Side-chain replacements in a minibinder against a Bacteroidota four helix bundle protein

The starting design was a 65-residue minibinder that lay against a four helix bundle protein from Bacteroidota, pairing one strand with the target's N-terminal strand and resting its second helix on the bundle. All structures and outcomes here were predicted rather than measured, so experiments might show otherwise.

Target sequence: MKQVFDLEERMANYSALVLSFCDSIQKTYAGSTIANQLTRSGISVALNYAEAQSAESRKDFVHKMKISLKESRESYMCLRIISKSSLQKSDEMLLNLLKETNELISILVKSIETAKRNLENGNK

Starting design: NIFRFVFDFKNAEEAFEQLKELARRLKKAGVPHADLHADLAYNYLVAQGVDITEEERDEVIAEAQ

Structure prediction before any mutation:
């Protein structure tokens, strides 16, 4: 099994998919409103993760990772709202984004837990 | 990109050995918080369904410290 670990690239691809999905949302007042919010949050996932990768301290790393997680959770809720309102034109894109967002949340949560534990036990 | 790594494994044991190699490379390169980046790679593989234990994760983290 061949796997490329490049989480920054994966998050950039995620944000690009969010943009494509948002462009496909019904152009009603409500659709345009939620699409704007999801676009902002979906891009912010990747931007804050990228900033975390250049953190010089563990504390700064945790801070930036927490922002990326917050934006991931906001994106996930936006996707759920869109699903319940049936504003999406593509159920496939929506399901793919729900799955990917949830997986990114899982990775971020676990990584933050490890980093916080290390801060509590002293830095090396 | 030092944070990009190609895993090529047949089973979880090979993935674990490659995680340790990643951890060693990060440490040798002087990457700040190399252990946290190695932990990110561990969590990434586990999210893909690779069955690497928490005890093995702790060994990977130690390689980066």
């Amino acid at each position: 099994m061949k796997q490329v670990f490049d989480l920054e690239e994966r998050m950039a691809n995620y944000s690009a998919l969010v943009l494509s999905f948002c462009d496909s949302i019904q152009k009603t007042y409500a659709g345009s409103t939620i699409a704007n919010q999801l676009t902002r949050s979906g891009i912010s996932v990747a931007l804050n993760y990228a900033e975390a990768q250049s953190a010089e301290s563990r504390k700064d790393f945790v801070h930036k990772m927490k922002i990326s997680l917050k934006e991931s959770r906001e994106s996930y809720m936006c996707l759920r709202i869109i699903s319940k309102s049936s504003l999406q034109k593509s159920d496939e894109m929506l399901l793919n984004l729900l799955k990917e967002t949830n997986e990114l949340i899982s990775i971020l949560v676990k990584s933050i837990e490890t980093a916080k534990r290390n801060l509590e036990n002293g830095n090396k | 990109n030092i944070f990009r790594f190609v895993f090529d494994f047949k089973n979880a044991e090979e993935a674990f050995e490659q995680l340790k190699e990643l951890a060693r490379r990060l440490k040798k390169a002087g990457v700040p918080h190399a252990d946290l980046h190695a932990d990110l790679a561990y969590n990434y593989l586990v999210a893909q369904g690779v069955d690497i234990t928490e005890e093995e994760r702790d060994e990977v983290i130690a390689e980066a410290q």

Binder F5, F7 and F9 made backbone hydrogen bonds with target F5, Q3 and M1, respectively. Along the binder's second helix, L36 and L40 met a largely nonpolar surface around target F61, and Y44 lay against target F5, L7 and R10. Binder D35 formed a salt bridge with target R58, while binder H37, D39 and N43 hydrogen bonded to target Q53, T114 and S111.

With F5E+Y44D+D58E, predicted binding deteriorated sharply versus the starting design. The variant could not be placed reliably on the target. Acids had replaced the rings of binder F5, in the paired strand, and binder Y44, beside target F5 and L7, whereas binder D58 had only grazed target R117. Losing the rings was a plausible cause, though the three replacements were not separated.

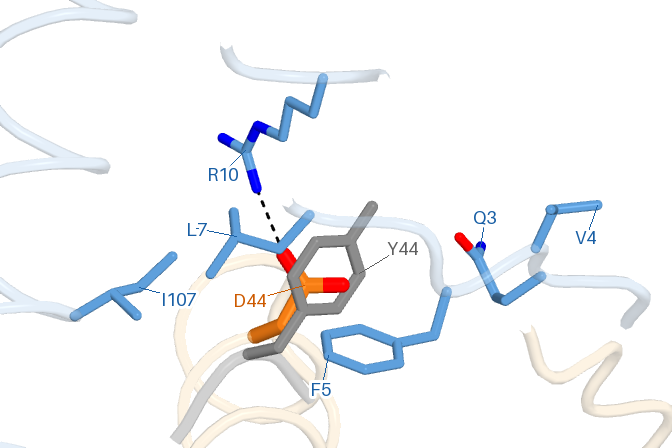
Binder Y44D near target F5, L7 and R10, with the old side chain in gray, the new one in orange and target residues in blue. Here and below, any dashes link polar atoms that lie close in one sampled model; the text follows the consensus of the predictions, so the two can differ.

H33Y+D39N seemed to hurt modelled binding badly relative to the starting design. Binder H33 had rested on target E56, S57 and R58, and binder D39 had hydrogen bonded to target T114. No dependable arrangement of the complex emerged, so the contacts could not show which replacement mattered.

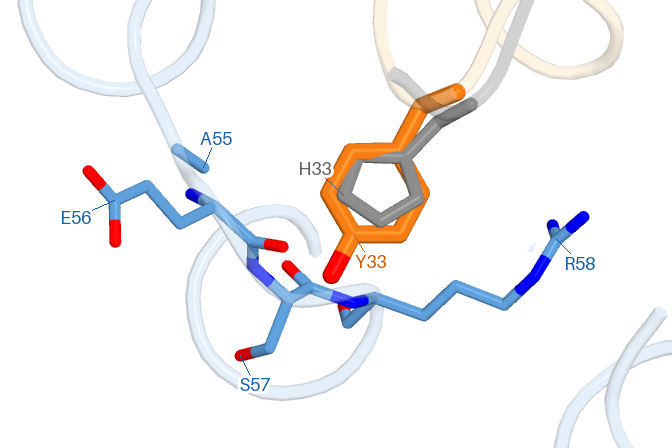
Binder H33Y, with the variant laid onto the earlier design's pose, beside target A55, E56, S57 and R58.

V6H+H37Y+Q48D was predicted to make the starting design bind the target better. Binder Y37 kept the hydrogen bond that histidine had made to target Q53 and also reached target F5, suggesting that a longer aromatic side chain with a polar tip suited this partly polar site. Binder position 6 shifted from target K2 to V4, and binder D48 lacked the glutamine's hydrogen bond to target E103. Elsewhere, binder R4 gained a salt bridge with target D6. No single replacement could take the credit, and all three were carried forward in the best design so far.

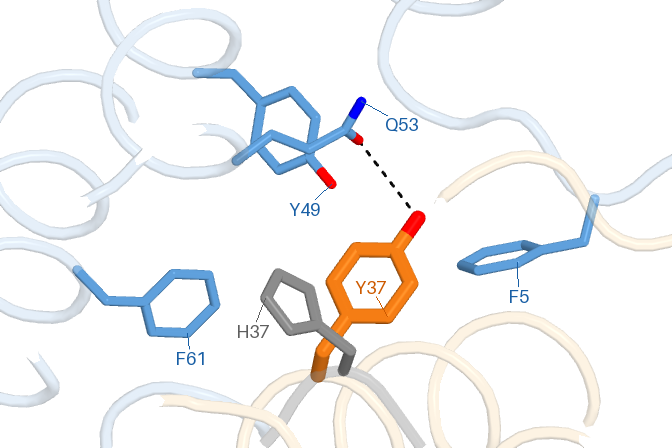
Binder H37Y among target F5, Y49, Q53 and F61.

The computed effect of H33F+Y44D+R57Q on binding was strongly detrimental compared with the best design so far. Binder D44 formed a salt bridge with target R10 and a hydrogen bond to target Q3, but gave up the tyrosine's contact with target L7. Binder F33 could not make the histidine's hydrogen bond to the backbone of target Q53. Binder Q57 removed a positive charge near target R117 and hydrogen bonded to target T114. The new polar contacts apparently did not make up for the losses.

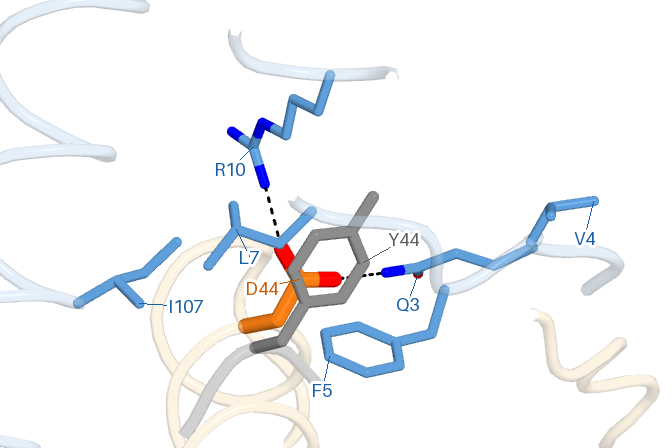
Binder Y44D with target Q3, F5, L7, R10 and I107.

For D39E+L40I+N43Y, the predicted consequence for complex formation was a large loss against the best design so far. Binder L40 had nestled against target L7, Y49 and M65, flanked by the hydrogen bonds from binder D39 and N43 to target T114 and S111. A longer acid, an earlier branch and a bulky ring may have spoiled the fit of this helix face, but there was no trustworthy placement to confirm it.

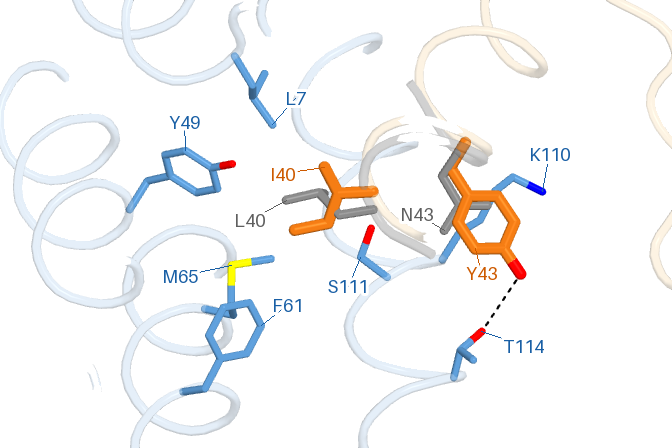
Binder L40I and N43Y facing target L7, Y49, M65, K110 and S111.

With H6E, predicted binding improved over the best design so far. Binder H6 had leaned on target V4, whereas the glutamate only brushed target Q3 and V4, so the contacts did not explain the gain. A negative charge may have suited a strand partner carrying target K2, although no salt bridge appeared. The replacement was kept.

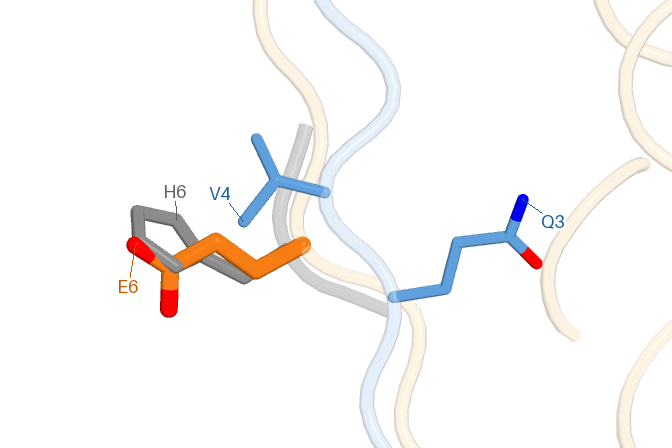
Binder H6E next to target Q3 and V4.

L36H+R57F seemed to hurt computed binding severely relative to the best design so far. Binder L36 had fitted among target R58, F61 and A115, and histidine retained only the contact with F61. Binder F57 settled against target T114 and removed the like charge near target R117. A polar ring was probably a poor substitute for leucine at this site, though neither replacement was tried alone.

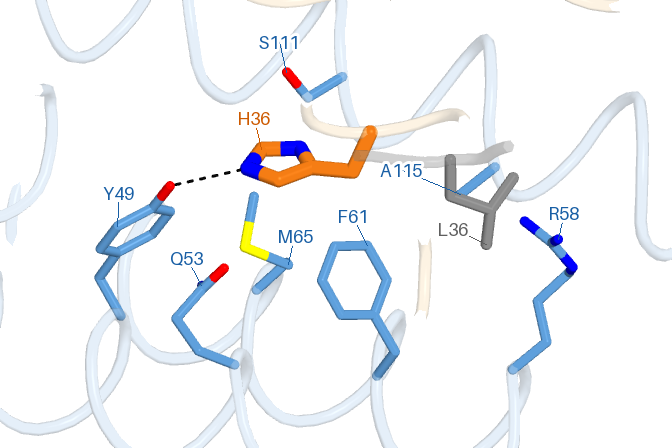
Binder L36H with target R58, F61, M65 and A115.

D39N alone was predicted to make the best design so far bind the target far worse. Binder N39 still touched target T114, but its hydrogen bond moved to the backbone of target S111, and binder H33 and Y37 lost their hydrogen bonds to target Q53. Asparagine is about the size of aspartate but trades a charged acceptor for a neutral amide that can also donate, which may have nudged the helix out of position. This replacement could also have accounted for the earlier H33Y+D39N result.

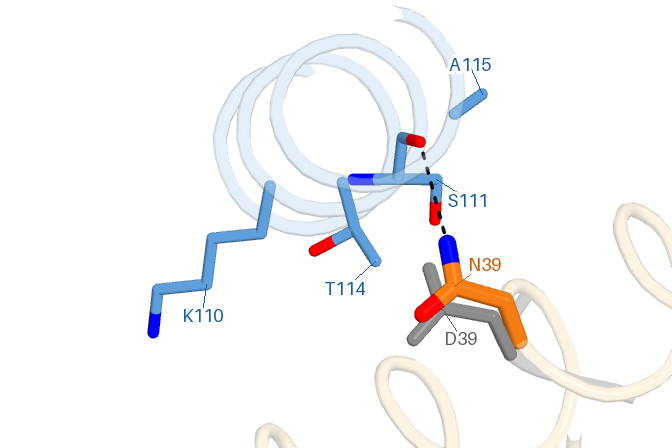
Binder D39N beside target K110, S111, T114 and A115.

The modelled effect of Y44F on binding was strongly detrimental against the best design so far. Binder Y44 had contacted target F5, L7 and R10, while phenylalanine lay against target V4 and F5. Binder Y37 also lost touch with target F5. Only a hydroxyl had been removed, so that group appeared to matter, even though it had no identified hydrogen bond in the best design so far.

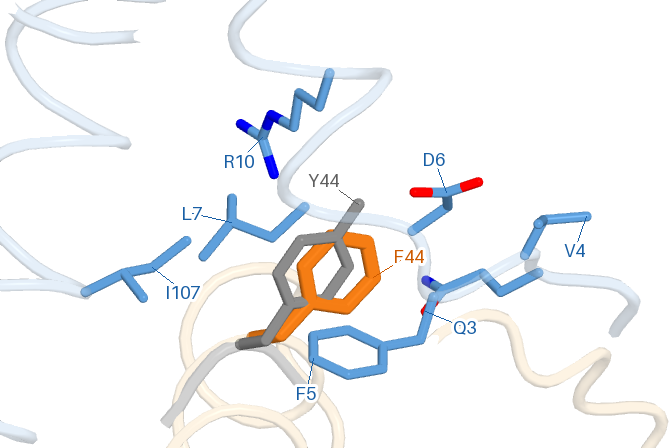
Binder Y44F with target V4, F5, L7 and R10.

For L22F+H33Y, the predicted consequence for complex formation was a gain over the best design so far. Binder F22 touched target F5, as leucine had. Binder Y33 kept the histidine's hydrogen bond to the backbone of target Q53 and its contacts with target A55, R58 and F61. Nearby, binder Y37 gained a hydrogen bond to target Y49. The larger rings may have filled the same sites more snugly, but their separate shares were unknown. Both were carried forward, showing that H33Y could be accommodated in a design that retained binder D39.

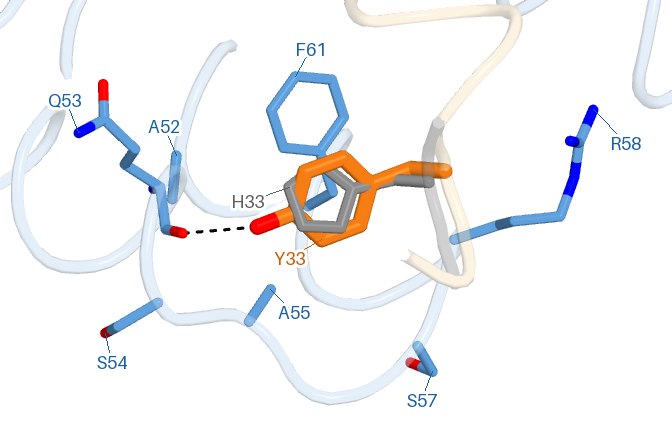
Binder H33Y near target Q53, A55, R58 and F61.

With Y37H, predicted binding deteriorated greatly versus the best design so far. Binder Y37 had touched target F5, Q53 and F61 and hydrogen bonded to target Y49 and Q53. The shorter histidine reached only target Q53, and binder L40 lost its contact with target L7. This reversal isolated position 37 and supported the idea that tyrosine helped by spanning the target's strand and bundle.

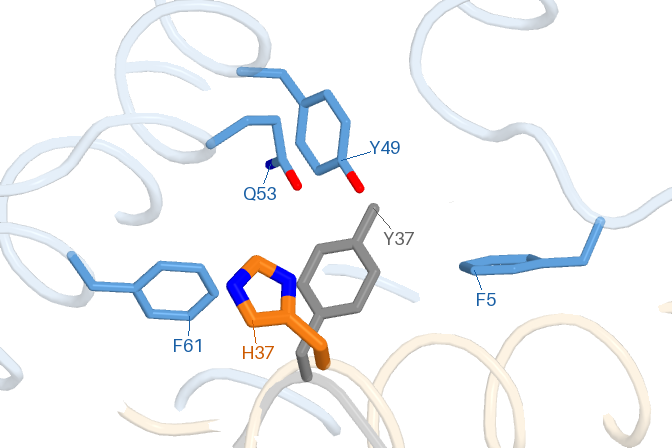
Binder Y37H among target F5, Y49, Q53 and F61.

Y37H+Y44F seemed to hurt modelled binding heavily relative to the best design so far. Binder H37 was again confined to target Q53. Binder F44 stayed against target F5, L7 and R10, exchanging target I107 for Q3 and V4. Each replacement had been unfavorable alone, and the phenylalanine's added strand contacts evidently offered no rescue.

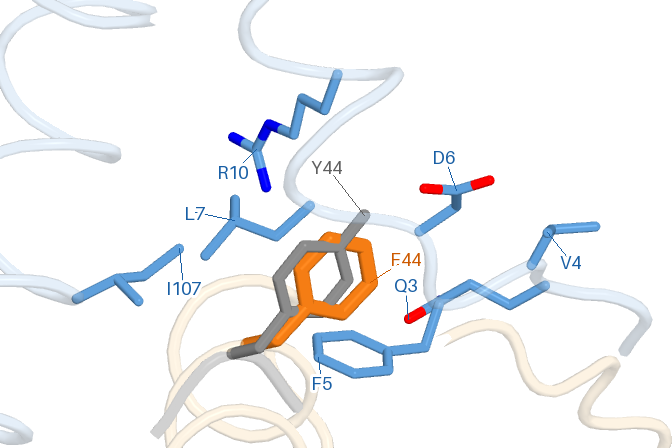
Binder Y44F with target Q3, V4, F5, L7, R10 and I107.

F3R+R4S was predicted to make the best design so far bind the target worse. Binder F3 had rested on target Q53, but arginine only skimmed target F5 and Q53. Binder S4 kept the contact with target D6 and lost the one with target V4. Thinner packing by this loop was a possible reason, as was the loss of binder Y33's hydrogen bond to the backbone of target Q53.

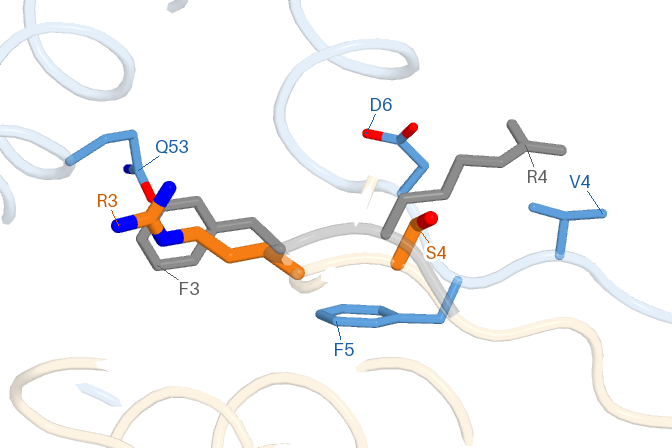
Binder F3R and R4S beside target V4, F5, D6 and Q53.

The computed effect of R4S+Y44F on binding was detrimental compared with the best design so far. Binder S4 again fell short of target V4, and binder F44 kept target F5, L7 and R10 but no longer reached I107. Keeping a ring among mostly the same neighbors did not appear sufficient, in line with the earlier preference for tyrosine.

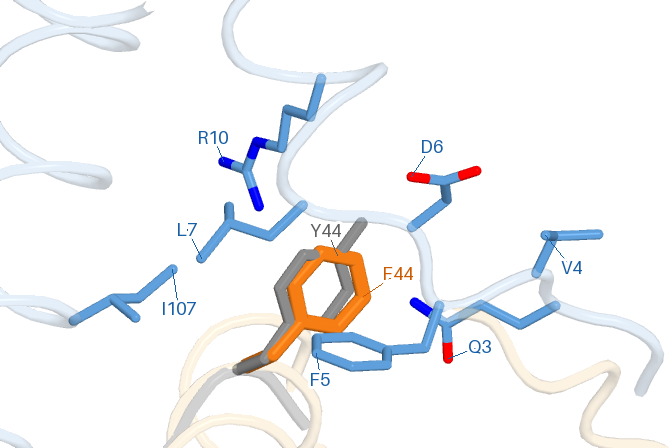
Binder Y44F facing target F5, L7, R10 and I107.

For R4S+D48Q, the predicted consequence for complex formation was essentially no difference, and the best design so far was retained. Binder S4 touched only target D6. Binder D48 had hydrogen bonded to target Q3, while glutamine made just glancing contact with target Q3, R10 and E103. Unless opposing effects cancelled, both replacements were tolerated, which pointed to F3R and Y44F as the likelier causes in the two preceding variants.

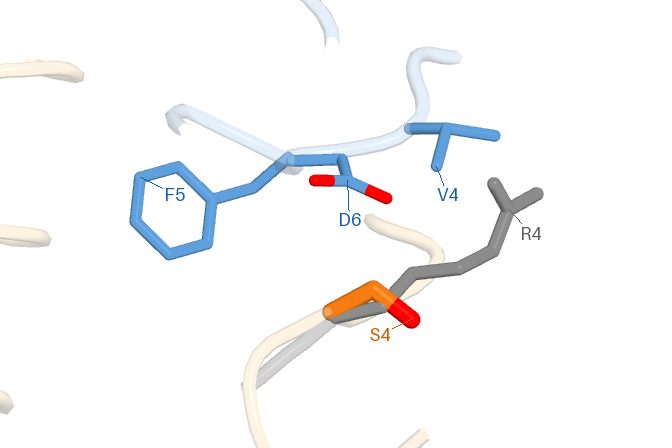
Binder R4S next to target V4, F5 and D6.

With L40Y, predicted binding deteriorated steeply versus the best design so far. Binder L40 had sat against target L7, Y49 and M65. Tyrosine kept target M65 but exchanged the others for target F5, F61 and S111. The site probably fitted a compact aliphatic side chain better than a long, rigid ring with a polar tip, however useful tyrosine was nearby.

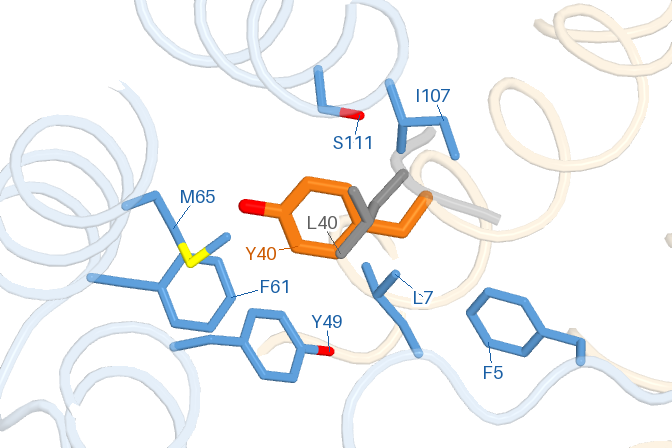
Binder L40Y among target F5, L7, Y49, F61, M65 and S111.

L36M+D48Q seemed to hurt computed binding relative to the best design so far. Binder M36 touched target R58, F61 and A115 just as leucine had, and the hydrogen bond from binder position 48 switched from target Q3 to E103. Binder Y33 lost its hydrogen bond to the backbone of target Q53, and binder Y37 drew away from target F5. Since D48Q had appeared tolerable, the longer, more flexible methionine was the likelier cause, perhaps by unsettling its neighbors.

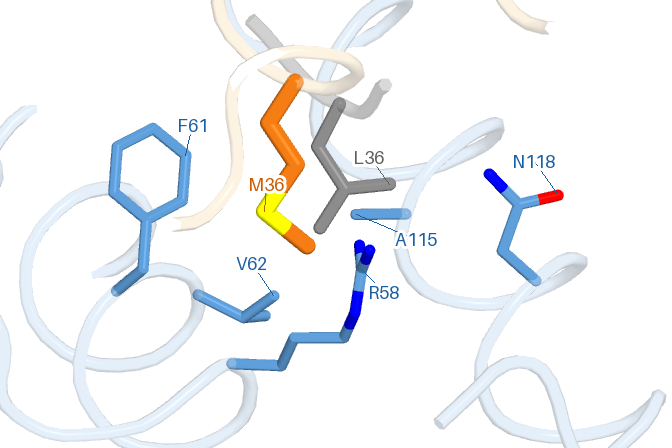
Binder L36M with target R58, F61, V62, A115 and N118.

R4S+L36M+Y44F was predicted to make the best design so far bind the target much worse. Binder S4 lost target V4, binder M36 kept the leucine's partners, and binder F44 traded target I107 for V4. Binder F3 also parted from target Q53, and binder Y33 lost its hydrogen bond to that residue's backbone. The drop was larger than for R4S+Y44F, again suggesting that side-chain shape mattered at binder position 36 even when the partners stayed the same.

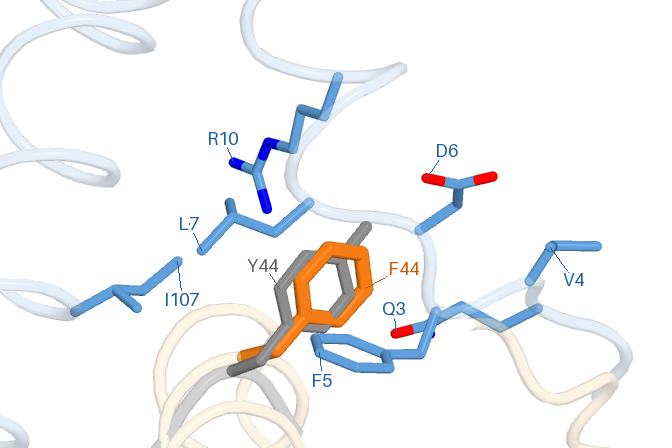
Binder Y44F near target V4, F5, L7, R10 and I107.

The overall best design was the one reached with L22F+H33Y. It differed from the starting design by V6E+L22F+H33Y+H37Y+Q48D and was predicted to bind far better, with a confidently modelled interface.

Final design: NIFRFEFDFKNAEEAFEQLKEFARRLKKAGVPYADLYADLAYNYLVADGVDITEEERDEVIAEAQ

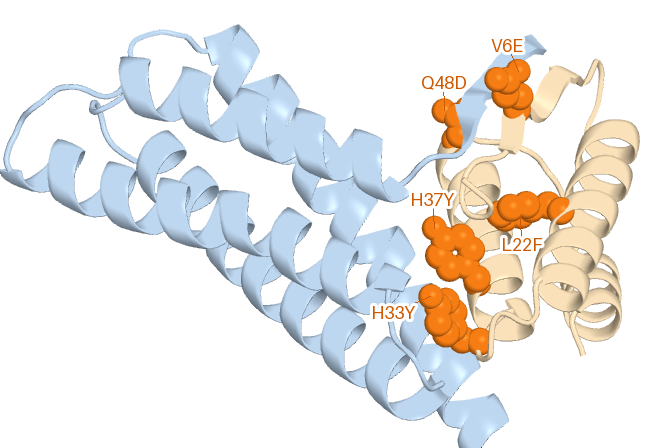
The whole final complex, with the target in pale blue, the binder in pale orange and side chains that differ from the start as orange spheres.

The predictions favored a binder that paired its strand with target M1, Q3 and F5 and presented a closely fitted helix to the bundle. On that helix they favored leucine at 36, against target R58, F61 and A115, and leucine at 40, against target L7, Y49 and M65. Tyrosine was preferred at binder 37, where it joined aromatic packing with hydrogen bonds to target Y49 and Q53, and at binder 44, against target F5, L7, R10 and I107. Aspartate was preferred at binder 39, facing target T114. Glutamate outdid histidine at binder 6 for unclear reasons, and binder F22 and Y33 were favored as a pair. The links from binder D35 to target R58 and from binder N43 to target S111 were retained but never tested alone.

The clearest replacements to avoid, by these predictions, were Y37H, D39N, L40Y and Y44F, each very costly on its own. Histidine or methionine at binder 36, aspartate at 44 and arginine at 3 appeared only in unfavorable combinations, while binder positions 4 and 48 seemed more forgiving. At the center of the interface, even replacements usually considered conservative were predicted to weaken binding.